A binder at this site had to satisfy a surface made mostly of loops, where small polar side chains, exposed backbone and a stretch rich in proline and glycine lay alongside aromatic rings and charges of both signs. The target was an NADPH-dependent FMN reductase-like domain-containing protein, and the binder a helical minibinder of 76 residues. All structures, and all verdicts on whether a mutation strengthened, weakened or preserved binding, were computed rather than measured.

Target sequence: MKIVAFGASNSSTSINKALASYAANQIDGAEVKVLDLNDYQVPMFSEDTEKEIGQAEGAKAFLADLEQADAIIVSFAEHNGSYTAAYKNLFDWSTRIERNVFQEKPVVYLATSPGPGGAQTVLAAATGSAPYFGAKVKASLSVPSFYDNFDLEAGTFRNAEIEQQLKQAVGEISATAVIA

Starting binder: SIAFYRLYFKLKARDPELARQLVEEVDRLIGDEDPGEEAEELMDELVDVLDAGGSDAEIARLVAEIIEELEEEKRR

In the starting model, the binder's first helix lay against target Y147, D148, D151 to E153 and R158. Its second helix met target P114 and G115, and the following loop reached target S9 to N16. Each design was compared with the best one up to that point, called the parent sequence.

Carrying Y5D, the binder was predicted to interact more strongly with the target than the starting sequence did. The tyrosine, in the first helix, had packed against target Y147 and D151 to E153 and hydrogen-bonded to D151 and R158. Aspartate kept the packing on Y147 and L152, formed a salt bridge with R158 and hydrogen-bonded to the E153 backbone. These gains apparently outweighed the like charges of nearby D151 and E153, and the design became the parent sequence.

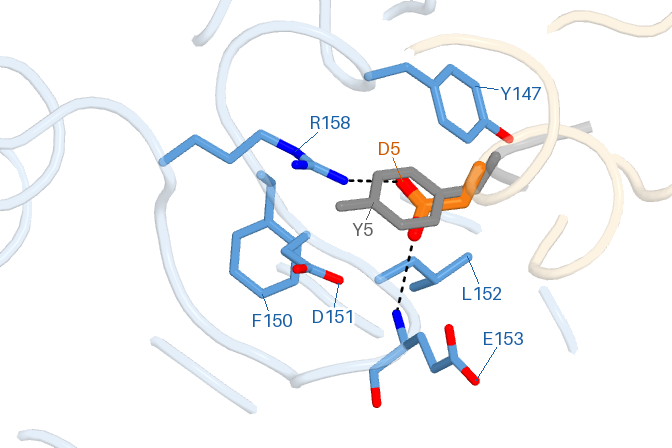
Y5D beside target Y147, D151, E153 and R158, with the old side chain in gray, the new one in orange and target residues in blue. In every panel, a dashed line is a polar contact in that particular model; the text follows the consensus of the predictions, so the two can differ.

With Y8N+D27L+D34R in place, predicted binding fell sharply. In the parent sequence, binder Y8 had packed on target Y147 and hydrogen-bonded to D148, while binder D27 had bonded to the target G115 backbone and binder D34 to target T13. The variant could not be placed reliably on the target. All three contact regions had changed together, so no single mutation could be blamed.

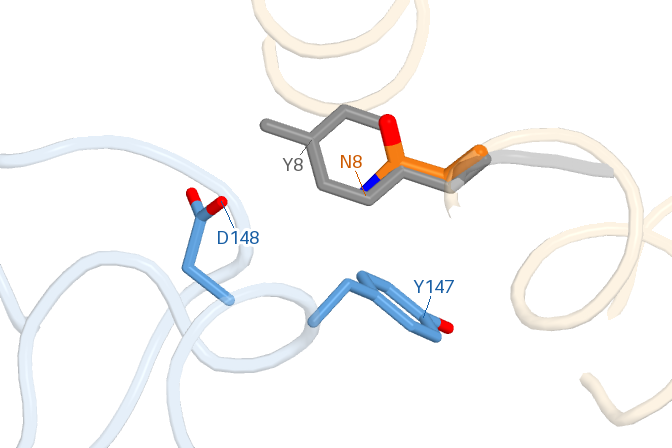
Y8N near target Y147 and D148, with the variant laid onto the earlier design's pose.

The modelled interface for D5R+E33D+D34E was far worse than that of the parent sequence. Arginine put a positive charge where binder D5 had paired with target R158, while the loop mutations shortened an acid that grazed target S11 and lengthened the one bonded to T13. Repulsion from R158 was a plausible cause, but no dependable pose emerged to support it.

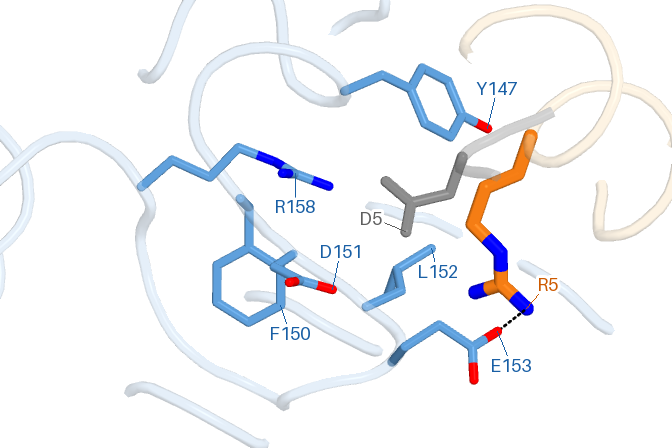
D5R near target Y147, D151, E153 and R158.

Introducing F9Q+V26A+A60S brought an improvement in predicted binding. Binder F9 had rested on target D148 and R158; glutamine stayed against R158 and added a hydrogen bond to the Y147 backbone, which a phenyl ring cannot make. In the second helix, alanine gave up the packing of V26 on target P114, and position 60, in the fourth helix, had no lasting contact in either form. The binder's loop also gained backbone bonds to target S11 and lost a bond to T13. This design alone could not apportion the credit, and all three mutations entered the parent sequence.

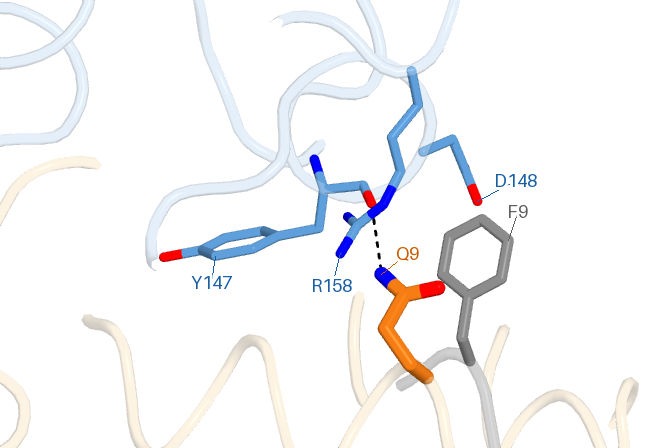
F9Q beside target Y147, D148 and R158.

Carrying V23P, the binder formed a weaker predicted interaction than the parent sequence. Proline packed on target P114 as valine had, binder A26 joined it there, and binder D27 gained hydrogen bonds to target S113 and the G117 backbone. The contacts therefore did not explain the loss. Proline lacks the amide hydrogen needed within a helix and may have strained the second helix.

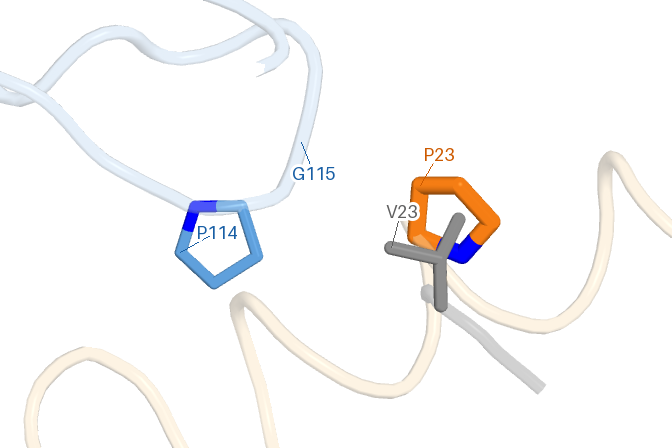
V23P beside target P114 and G115.

With D5A+D32E+E33D in place, computed binding dropped steeply. Alanine at binder position 5 still touched target Y147 but lost the R158 salt bridge and a hydrogen bond to the L152 backbone. In the loop, E32 preserved the bonds that D32 had made to target S9, S14, I15 and N16, though it no longer packed on A77, and the shortened D33 only brushed target H79. The missing salt bridge was a reasonable suspect, but the loop mutations could also have contributed.

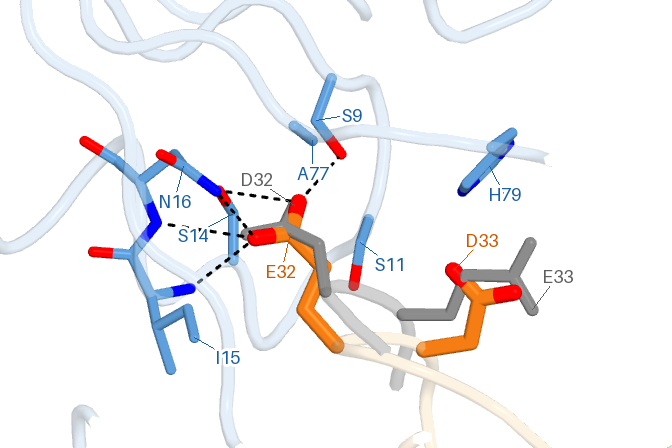
D32E+E33D among target S9, S11, S14, N16 and H79.

For Q9F, the predicted interface was much poorer than that of the parent sequence. The restored phenylalanine still packed on target R158, but the hydrogen bond to the Y147 backbone disappeared. This reversal isolated one of the three mutations adopted together and showed that glutamine mattered in the model, probably because its amide satisfied exposed target backbone.

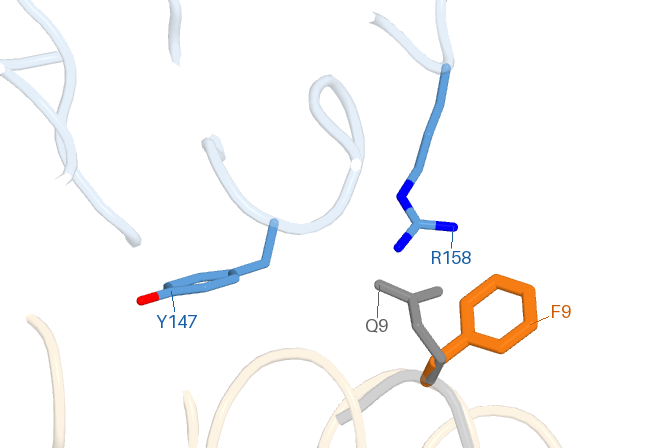
Q9F beside target Y147 and R158.

Introducing D27Y led to a decline in predicted binding. The aspartate, in the second helix, had packed on target P114 and G115 and hydrogen-bonded to the G115 backbone. Tyrosine packed on S113 and P114 and bonded to the E78 backbone instead, while binder D32 lost its bond to the target N16 backbone and gained one to H79. A compact carboxylate seemed to suit this glycine-rich loop better than a large ring.

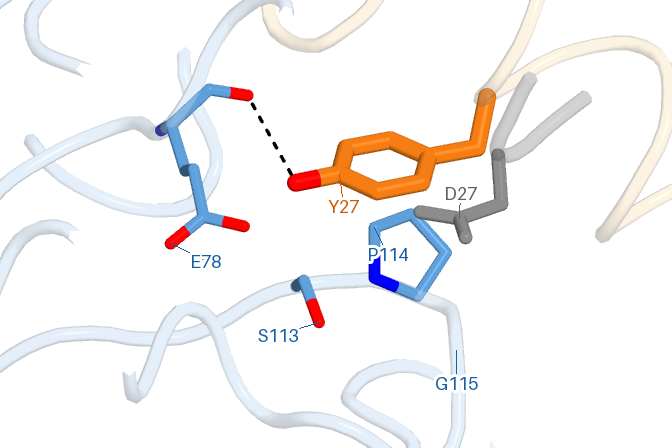
D27Y beside target E78, S113, P114 and G115.

Carrying F4M+D5H+V23A, the binder was predicted to hold the target far more weakly than the parent sequence did. Methionine kept the contact of binder F4 with target Y147. Histidine spread over target Y147 and D151 to E153 without replacing the R158 salt bridge, and binder Q9 stopped packing on R158. Alanine at position 23 only skimmed target P114 and G115. The loss was consistent with a need for an acid at position 5, although the three effects were not separated.

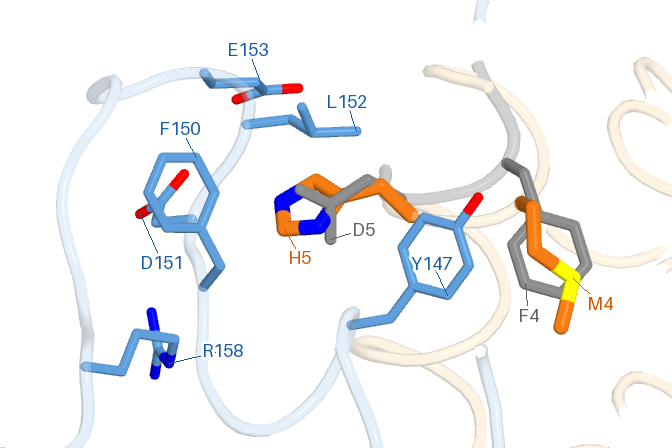
F4M+D5H near target Y147, D151, E153 and R158.

With V23A alone in place, predicted binding rose. Valine had packed on target P114, whereas alanine made only glancing contact with P114 to P116. Its neighbors took up the surface: binder E24 packed on target P116, A26 packed on P114, and D27 bonded to S113, although a few contacts of D27, E33 and D34 lapsed. The proline variant had shown some of the same gains, so alanine's advantage may have come from combining small size with a liking for helices. V23A joined the parent sequence, and its result pointed to F4M or D5H as the trouble in the preceding design.

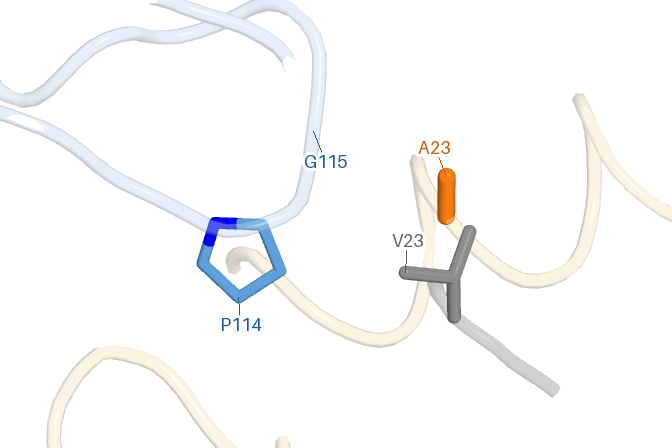
V23A beside target P114 and G115.

The modelled interface for I2Y was about equal to that of the parent sequence. Near the start of the first helix, isoleucine had scarcely reached target L152 and E153, and tyrosine packed on both. Extra contact at this edge brought no evident benefit, so I2 was kept.

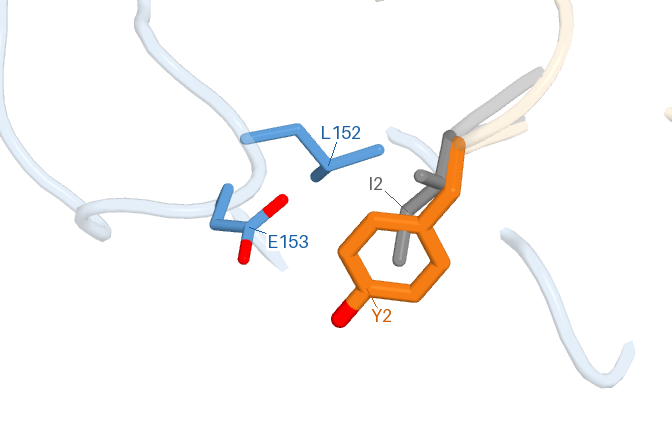
I2Y beside target L152 and E153.

Introducing D5Y produced a large decline in predicted binding. Tyrosine recovered its original broad packing and its hydrogen bonds to target D151 and R158, but gave up the salt bridge and the bond to the L152 backbone. Binder Q9 also lost its packing on R158, and binder E33 its bond to target H79. A neutral hydrogen bond to the arginine appeared to be a poor substitute for a charge pair.

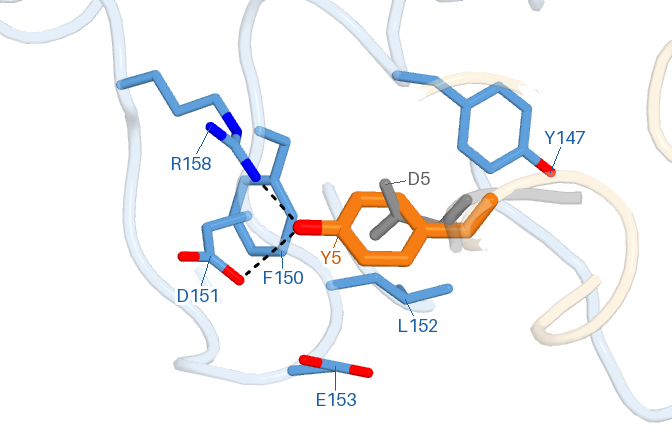
D5Y beside target Y147, D151, E153 and R158.

Carrying E33Q, the binder made a weaker computed interaction than the parent sequence. The loop glutamate had hydrogen-bonded to target H79, while glutamine, similar in size but neutral, made only faint contact with H79 and S11. New contacts between binder D34 and target T13 did not compensate, suggesting that the carboxylate was the better partner for the histidine.

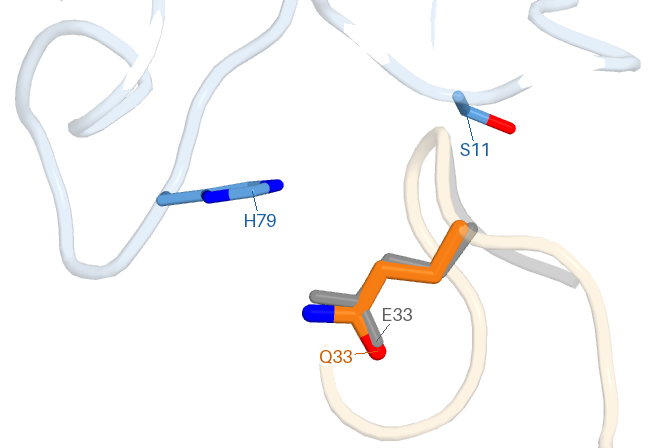
E33Q near target S11 and H79.

With D32H in place, predicted binding fell a long way. Binder D32 had hydrogen-bonded to target S9, S14 and N16 and to the backbone of I15 and N16, an arrangement typical of an anion cradled by hydroxyls and amides. Histidine lost this whole network and lay against target P114 instead. Fresh contacts elsewhere, including binder I30 on target H79 and binder E33 bonded to target S9, suggested that the binder had shifted, presumably because the pocket suited neither the ring's bulk nor its lack of negative charge.

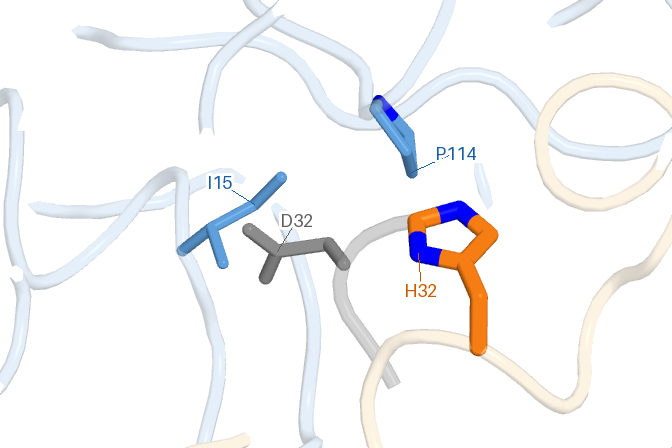
D32H with target I15 and P114, the old binder laid onto the new pose.

For D5M, the predicted interface was far inferior to that of the parent sequence. Methionine packed along target Y147 and D151 to E153, but offered nothing to R158 or the L152 backbone. Even relief from the neighboring target acids did not make up for this, which supported the view that position 5 needed charge more than packing.

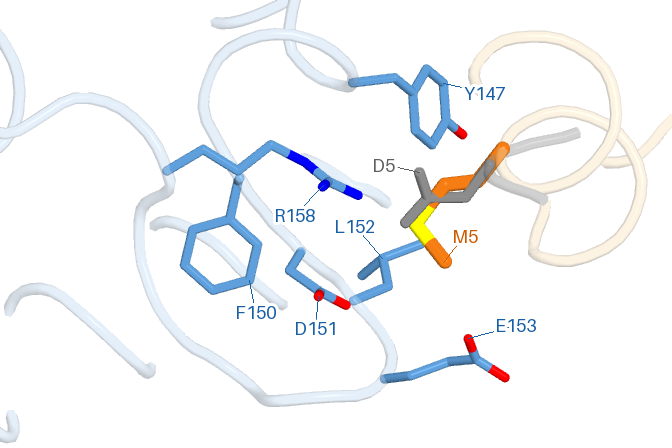
D5M beside target Y147, D151, E153 and R158.

Introducing Q9G+K12L+D34K caused a severe drop in predicted binding. These mutations removed the binder glutamine that bonded to the target Y147 backbone, removed the lysine paired with target D148, and reversed the charge of a loop residue whose backbone bonded to target T13. The modelled pose was too uncertain to reveal new contacts. Losing Q9 had been costly before, but the share of each mutation remained unknown.

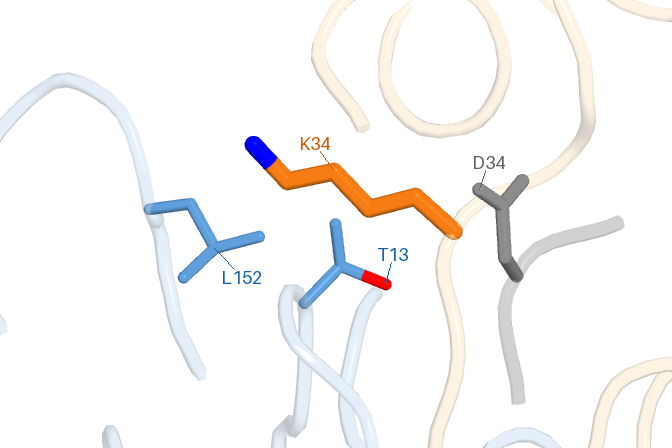
D34K with target T13 and L152.

The best design overall carried Y5D+F9Q+V23A+V26A+A60S. It was predicted to bind far better than the starting sequence, with a confidently modelled interface.

Final binder: SIAFDRLYQKLKARDPELARQLAEEADRLIGDEDPGEEAEELMDELVDVLDAGGSDAEISRLVAEIIEELEEEKRR

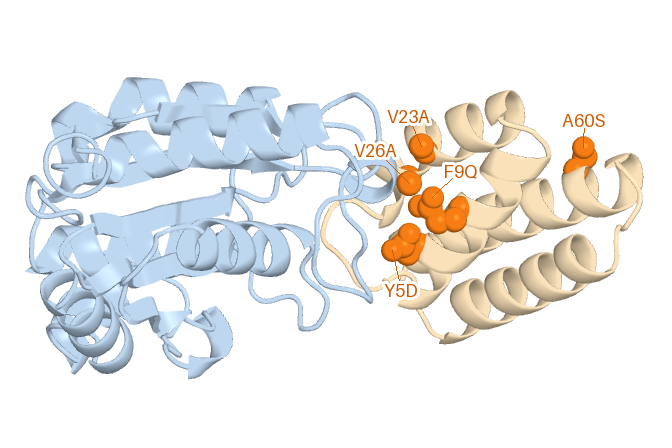
The final complex, with the target in pale blue, the binder in pale orange and side chains that differ from the start as orange spheres.

Taken together, the predictions favored well-placed polar groups over added bulk. On the binder's first helix, they called for aspartate at position 5 to pair with target R158, and glutamine at position 9 to bond to the Y147 backbone. Binder F4 and Y8 packed on target Y147, and binder K12 paired with target D148, but none of these was tested alone. Along the target's P114 to G117 loop, the models preferred a small, helix-friendly alanine at binder position 23 and aspartate at 27. In the binder's loop, they favored D32 in the pocket of target S9, S14 and N16, with E33 reaching target H79. The choices to avoid were tyrosine or methionine at position 5, phenylalanine at 9, proline at 23, tyrosine at 27, histidine at 32 and a neutral amide at 33.